Side-chain swaps in a minibinder against an Asp23/Gls24 family protein

The target was a bacterial envelope stress response protein of the Asp23/Gls24 family.

Target sequence: MSDLHVDGMGVSAGVVETIVAIATQEVDGVASVGSAKVSGLRGMISNKVSGNTGIDVHIGENDHLTIAVHIVALYGAVLPELAESVRAAISDAVTTQVGAHIDSIDVYVEGLKRDR

Starting binder: MFEVYVNEDGNPYALIIKHKGKRYKFIFRFNGSYLDLLKIPKEVSKRARKFFKKNFRFVGKPPSVKLKKVPLSKLPPSKLRFFRIFVFLFKALN

Predicted starting complex, target first:
Amino acid sequence: MSDLHVDGMGVSAGVVETIVAIATQEVDGVASVGSAKVSGLRGMISNKVSGNTGIDVHIGENDHLTIAVHIVALYGAVLPELAESVRAAISDAVTTQVGAHIDSIDVYVEGLKRDR
Amino acid sequence: MFEVYVNEDGNPYALIIKHKGKRYKFIFRFNGSYLDLLKIPKEVSKRARKFFKKNFRFVGKPPSVKLKKVPLSKLPPSKLRFFRIFVFLFKALN
């Protein structure tokens, strides 16, 4: 099963991915979750149907999470600080809401977006 | 905020979410470590409805039974956590 079990209750990977996406998008300096290259018309159709493009949650046999998130950053963001802010936001959201243990959070900056 | 109601036999549960001046009533049946979503209110957005149907088992057959309000402090911690997650997702997606 691809469900995470916390206190005997199953939570799907899609739920965890959505919590991660929300937390990531709220961080100052994040323009979007996912790659700019996937945001085209074809990617939009696929992403809307499948959900959280750019976020990979792996649920290990011990119910520990490995999380990878792909973002587009705003111009002017200090990328090492942005990545740490994203990791902190994800860690806080998952720990507080889901109550699961996280083995690692990897942040991949796929591109930059100019605000003009 | 939200309110929880339950049948005297322990199932089903109703979750009432007040959001932007509207009341949304979801009905669940808990089956051990998993659940069935028995009702998604018609007022829920298309995006949120699609998400809930994808990530939860939607059965769509709510029984006609009497439900009584349950204080959140009396809920088992696992169900309280689940309801909090569900409310968070609803408010974010709806």

All structures and binding outcomes described here were predicted, not measured.

The first candidate put leucine in place of loop residue Phe56 and valine in place of helical Phe88 and Leu89. Together these had covered the target's Val15, Thr18, Ile19, Ile22 and Gln97. Carrying these swaps, the binder was probably far weaker than the starting design, which remained the running best. No reliable pose emerged, perhaps because the smaller side chains left the interface underfilled.

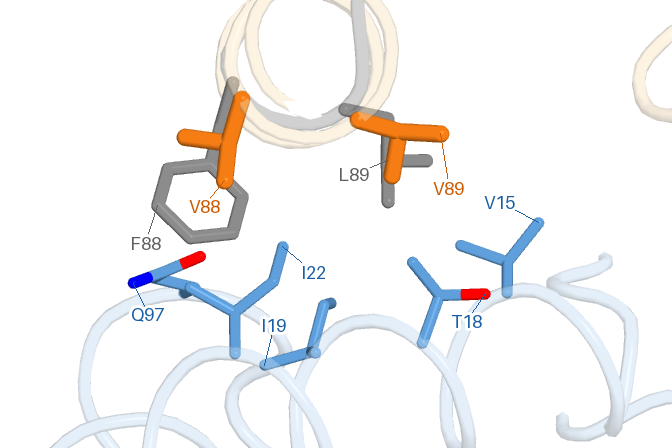
Valine at 88 and 89 near target Val15, Thr18, Ile19 and Ile22, with old side chains gray, new ones orange and target residues blue. The close-ups each come from a single predicted structure, whose polar contacts are dashed; a bond that most other predictions lack is treated as absent in the text.

Next, alanine replaced Gly32, which grazed target Gly8 and Met9, while in the first helix leucine replaced Lys50, against target Val49, and glutamate replaced Phe51, against target Val15 and Thr18. By the model's reckoning, this variant bound more weakly. Leu50 found no lasting partner, Glu51 only brushed Thr18, and the binder's Asn55 lost its hydrogen bond to target Ser12. A carboxylate plausibly suited this largely nonpolar patch poorly.

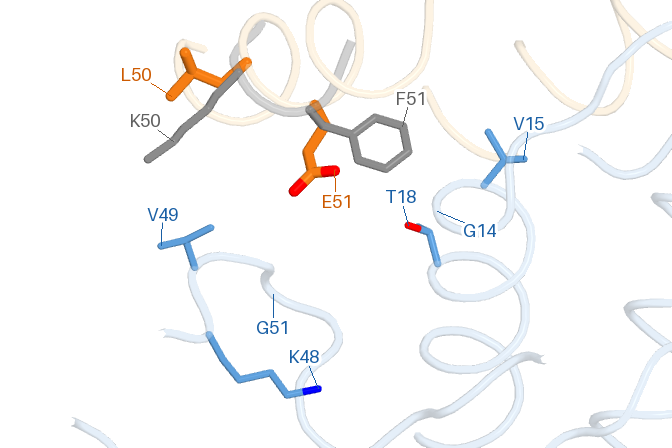
Glu51 and Leu50 near target Val15, Thr18 and Val49.

Methionine was then tried alone in place of Phe82, a second-helix residue that scarcely reached target Met9. Tighter binding was computed, and this became the running best. Met82 lay against target Met9 and Val11, and the binder's Tyr34 gained a hydrogen bond to target Asp3. The flexible chain probably fitted where the rigid ring could not.

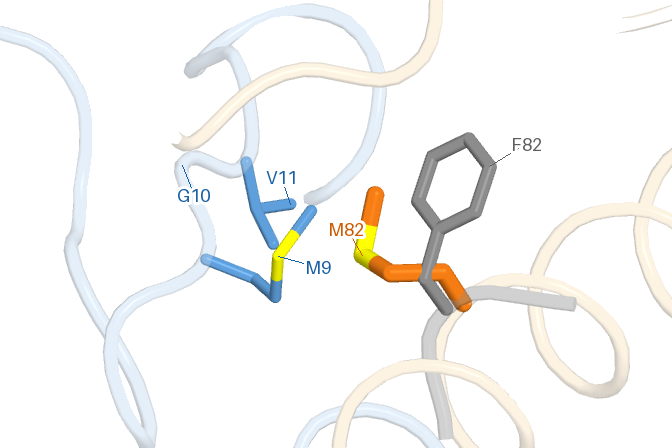
Met82 beside target Met9 and Val11.

Another candidate had leucine in place of Phe56, isoleucine in place of Leu89 and asparagine in place of Leu93, residues lying over target Val15 and Thr18. Its predicted affinity fell sharply. Ile89 kept only Thr18, Leu56 and Asn93 held no steady contact, and the binder's Phe51 left Val15. Uncovering that valine was a likely cost.

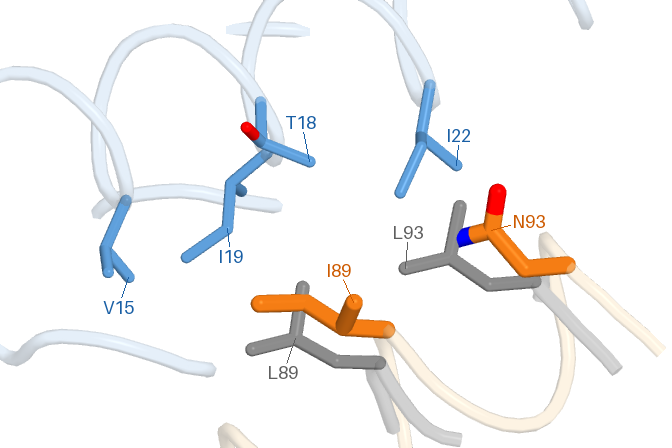
Ile89 and Asn93 with target Val15 and Thr18.

Lysine then replaced strand residue Phe30, threonine Met82 and alanine Leu89, whose partners were target Met9, Met9 with Val11, and Val15 with Thr18, respectively. So altered, the binder was probably much weaker. It could not be placed with confidence, presumably because both hydrophobic patches lost cover.

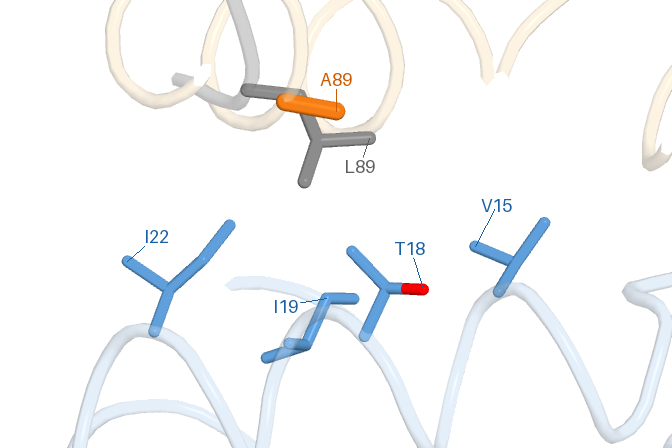
Ala89 with target Val15, Thr18 and Ile19.

Serine alone was put in place of Met82, the partner of target Met9 and Val11. The model reckoned this binder weaker than the running best. Ser82 merely grazed Met9, suggesting that the site needed nonpolar reach.

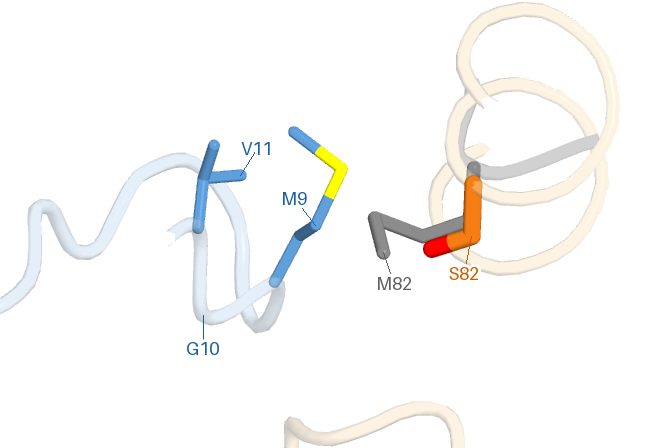
Ser82 near target Met9 and Val11.

The next candidate had leucine in place of Gly32, near target Met9, threonine in place of Asn55, which hydrogen-bonded to target Ser12 and touched Gly14, and serine in place of Ile85, against target Gln97. Much weaker binding was computed. With no trustworthy pose, crowding in the loop, a lost hydrogen bond and lost packing were all possible causes.

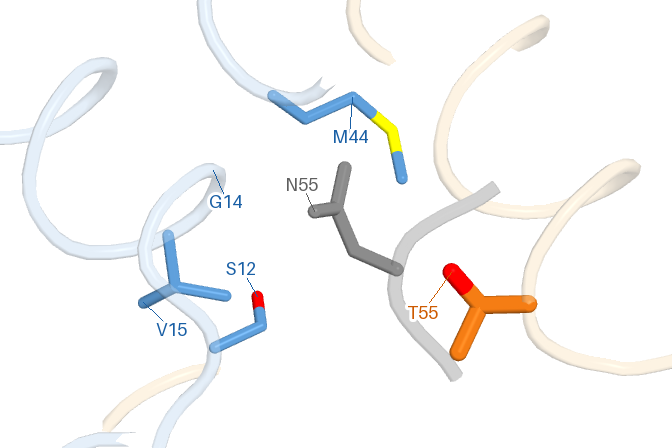
Thr55, laid onto the earlier design's pose, near target Ser12 and Gly14.

Glycine then replaced loop residue Ser33, hydrogen-bonded to the backbone of target Gly8 and Gly10, while methionine replaced Lys50 and isoleucine Lys79, neither then in steady contact. The variant was predicted to enhance affinity and became the running best. Gly33 kept the backbone bond to Gly10, and the binder's Leu35 now met target Met9. Glycine may have let the loop settle, though no swap was tested alone.

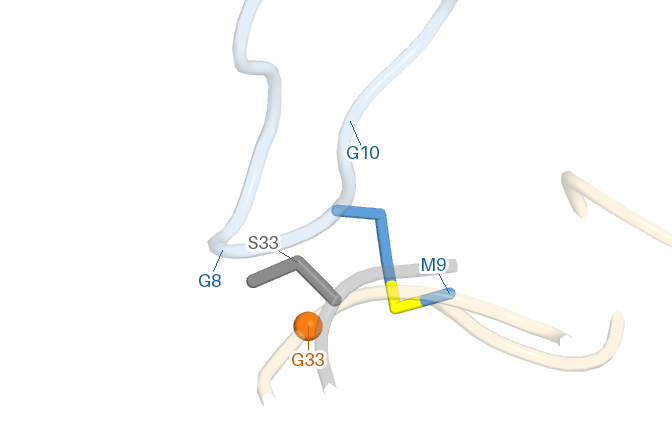
Gly33 alongside target Gly8, Met9 and Gly10.

Glutamate in place of Asn11, valine in place of Ile16 and lysine in place of Ser64 altered loop and strand positions with no regular target partner. With these swaps, the binder was probably weaker. The new residues also stayed clear, yet the binder's Leu35 lost target Met9, so any effect was presumably indirect.

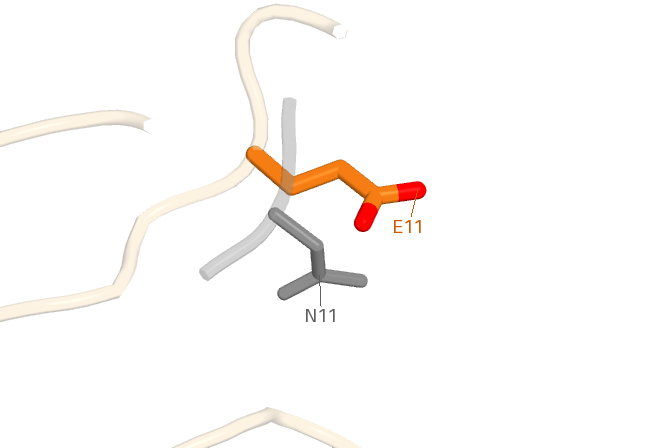
Glutamate in place of Asn11, with no target residue close enough to draw.

Next came serine in place of Gly33, bonded to target Gly10, histidine in place of Met82, against target Met9 and Val11, and methionine in place of Leu89, against target Val15 and Thr18. The model judged this variant far weaker. Its pose was uncertain, and a polar ring at 82 or a reshaped chain at 89 may have disrupted packing.

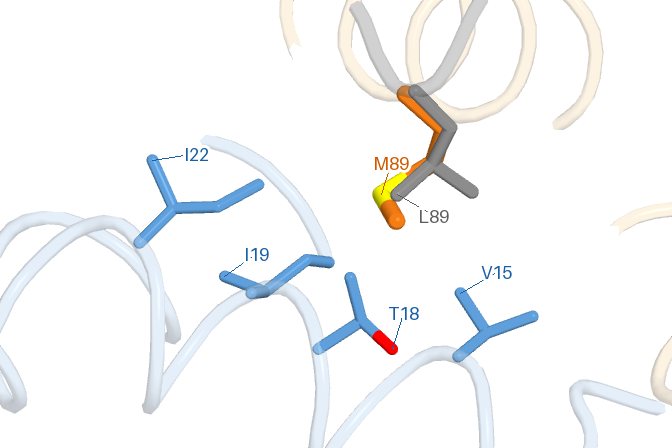
Met89 near target Val15 and Thr18.

Isoleucine and tyrosine were then tried in place of the same Met82 and Leu89, with glutamine in place of strand residue Tyr34, which hydrogen-bonded to target Asp3 and rested on Gly10. Computed binding dropped steeply. Again no dependable pose emerged. Tyrosine may have been too bulky, but the other swaps also altered contact residues.

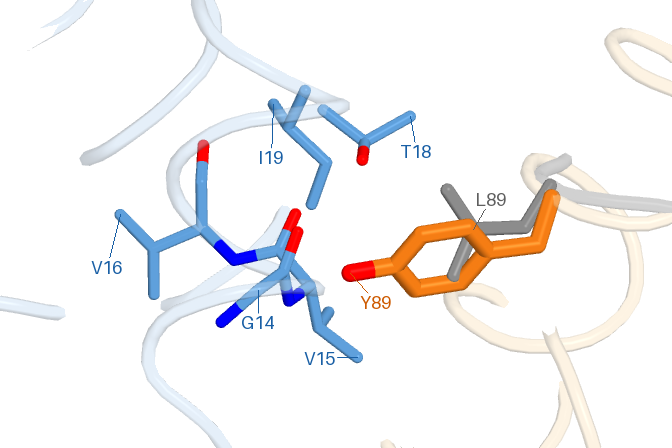
Tyr89, laid onto the earlier design's pose, near target Val15, Thr18 and Ile19.

A further candidate put lysine in place of both the noncontacting Arg47 and Arg81, which touched target Val98 and hydrogen-bonded to its backbone. Isoleucine also replaced Leu89, over target Val15 and Thr18. Predicted affinity was greatly lowered. Yet Lys81 kept those contacts and formed a salt bridge with target Asp7, while Ile89 added target Ile19. The contacts did not explain the loss.

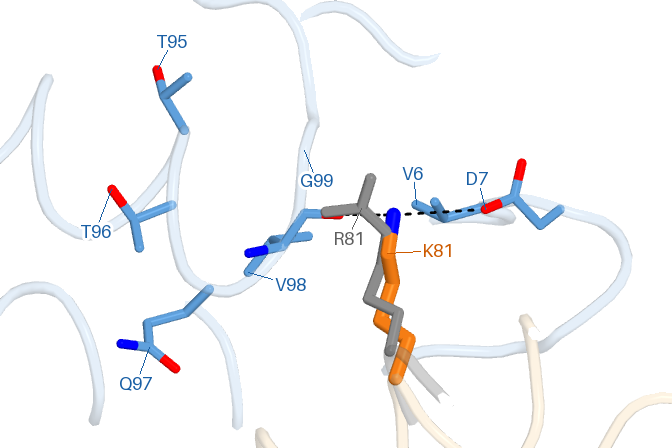
Lys81 near target Asp7 and Val98.

Histidine then replaced Tyr34, the partner of target Asp3 and Gly10, and methionine replaced both Ser78, against target Met9, and Leu89, against target Val15 and Thr18. This binder was probably far weaker than the running best. Both methionines kept those contacts, but His34, perhaps too short, missed Asp3, and the binder's Leu35 left Met9.

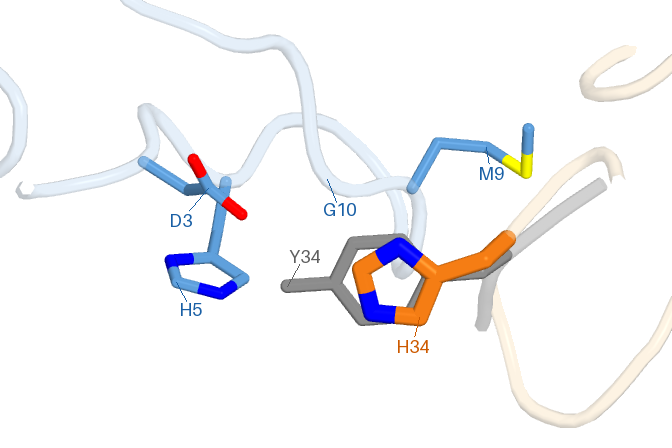
His34 near target Asp3 and Gly10.

Arginine in place of strand residue Asn31, alanine in place of loop residue Pro71 and phenylalanine in place of helical Lys91 changed positions lacking lasting target contact. By the model's estimate, binding strengthened, making this the running best. None of the new residues engaged the target, but the binder's Tyr34 gained a hydrogen bond to target His5, suggesting an indirect benefit.

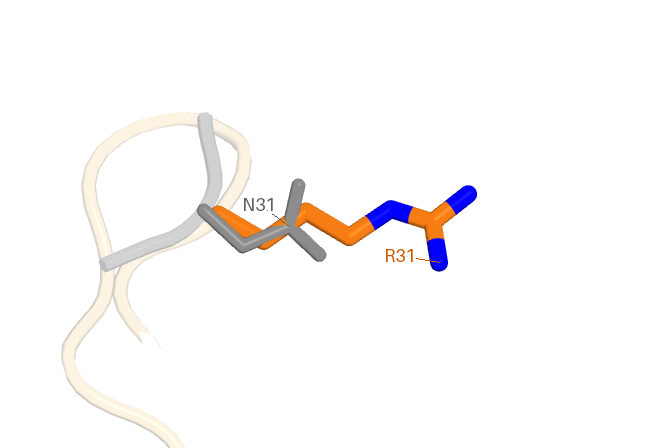
Arginine in place of Asn31, with no target residue in drawing range.

Glutamate was then tried alone in place of Asn11, still away from the interface. Weaker binding was computed. Glu11 made no steady contact, but the binder's Ser78 lost target Met9 and its Arg81 lost the hydrogen bond to target Val98. The swap may have shifted the binder's fold or seating.

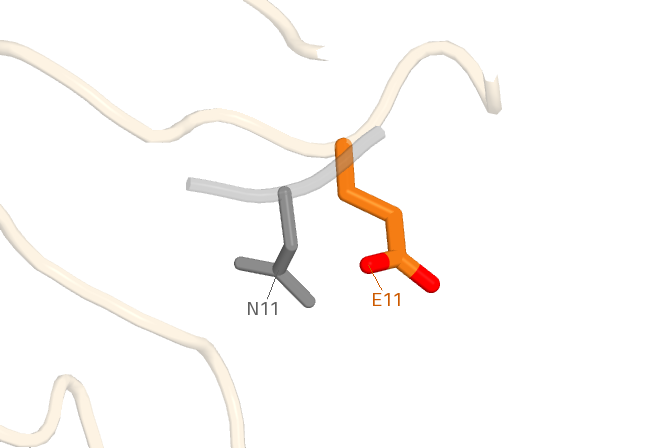
Glu11, with no target residue nearby.

Glycine replaced Glu43 and lysine replaced both Met50 and Ser64, none of which consistently touched the target. The variant was predicted to leave affinity about the same and was not carried forward. Lys50 regained target Val49, a contact apparently worth little unless the other swaps offset it.

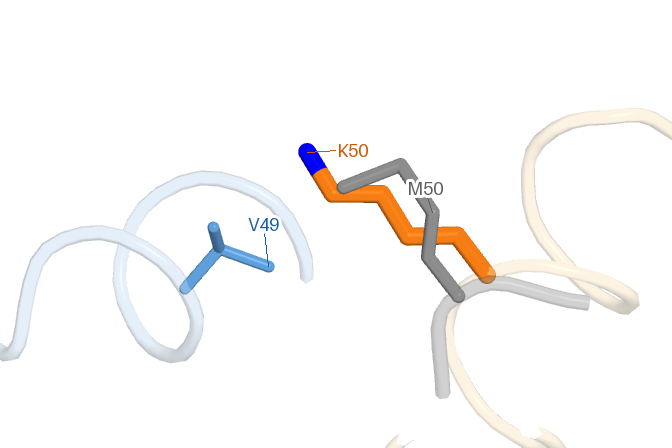
Lys50 beside target Val49.

In the second helix, phenylalanine replaced Arg81, hydrogen-bonded to the backbone of target Gln97 and Val98, arginine replaced Phe88, against target Ile22 and Gln97, and isoleucine replaced Ala92, which skimmed Ile22. Thus changed, the binder was probably much weaker. Arg88 formed a salt bridge with target Glu26, and Ile92 reached target Leu41 and Ile45. However, Phe81 could not supply the hydrogen bonds, and the binder's Phe51 and Ile85 lost Val15 and Gln97, losses that likely outweighed the gains.

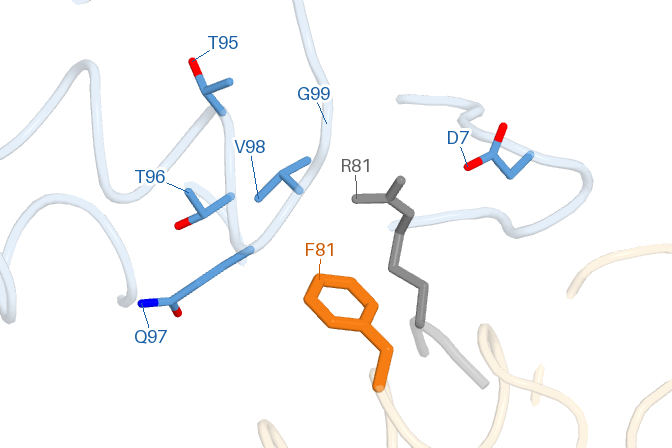
Phe81 near target Gln97 and Val98.

The best design overall carried Arg31, Gly33, Met50, Ala71, Ile79, Met82 and Phe91, and was predicted to bind far better than the start, with a confidently modelled interface.

Final binder: MFEVYVNEDGNPYALIIKHKGKRYKFIFRFRGGYLDLLKIPKEVSKRARMFFKKNFRFVGKPPSVKLKKVALSKLPPSILRMFRIFVFLFFALN

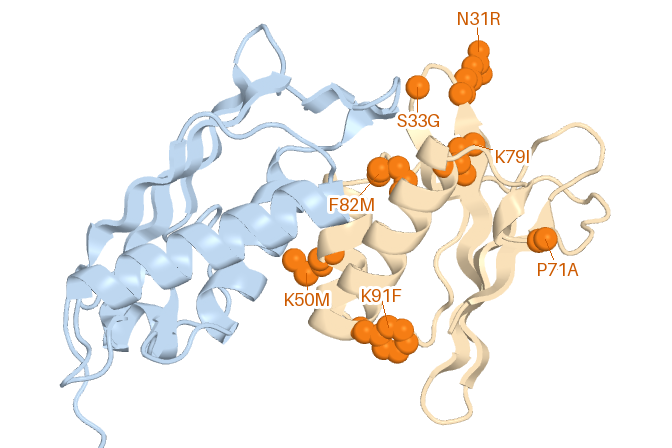
The final complex, target pale blue and binder pale orange, with side chains that differ from the start as orange spheres.

The predictions favored nonpolar cover of two target patches. Met9 and Val11 were served by the binder's Phe30, Leu35 and Met82, with flexible methionine outperforming both phenylalanine and serine at 82. Val15, Thr18, Ile22 and Gln97 were covered by the binder's Phe51, Phe56, Ile85, Phe88 and Leu89. Every candidate replacing Leu89 fared far worse, although each included other swaps.

Around these patches, the predictions favored retaining hydrogen bonds from the binder's Gly33 backbone to target Gly10, Tyr34 to target Asp3 and His5, Asn55 to target Ser12, and Arg81 to the backbone of target Gln97 and Val98. They disfavored small or charged side chains at the main packing positions, and glutamate at binder position 11 despite its distance from the target. New salt bridges did not rescue the candidates that formed them.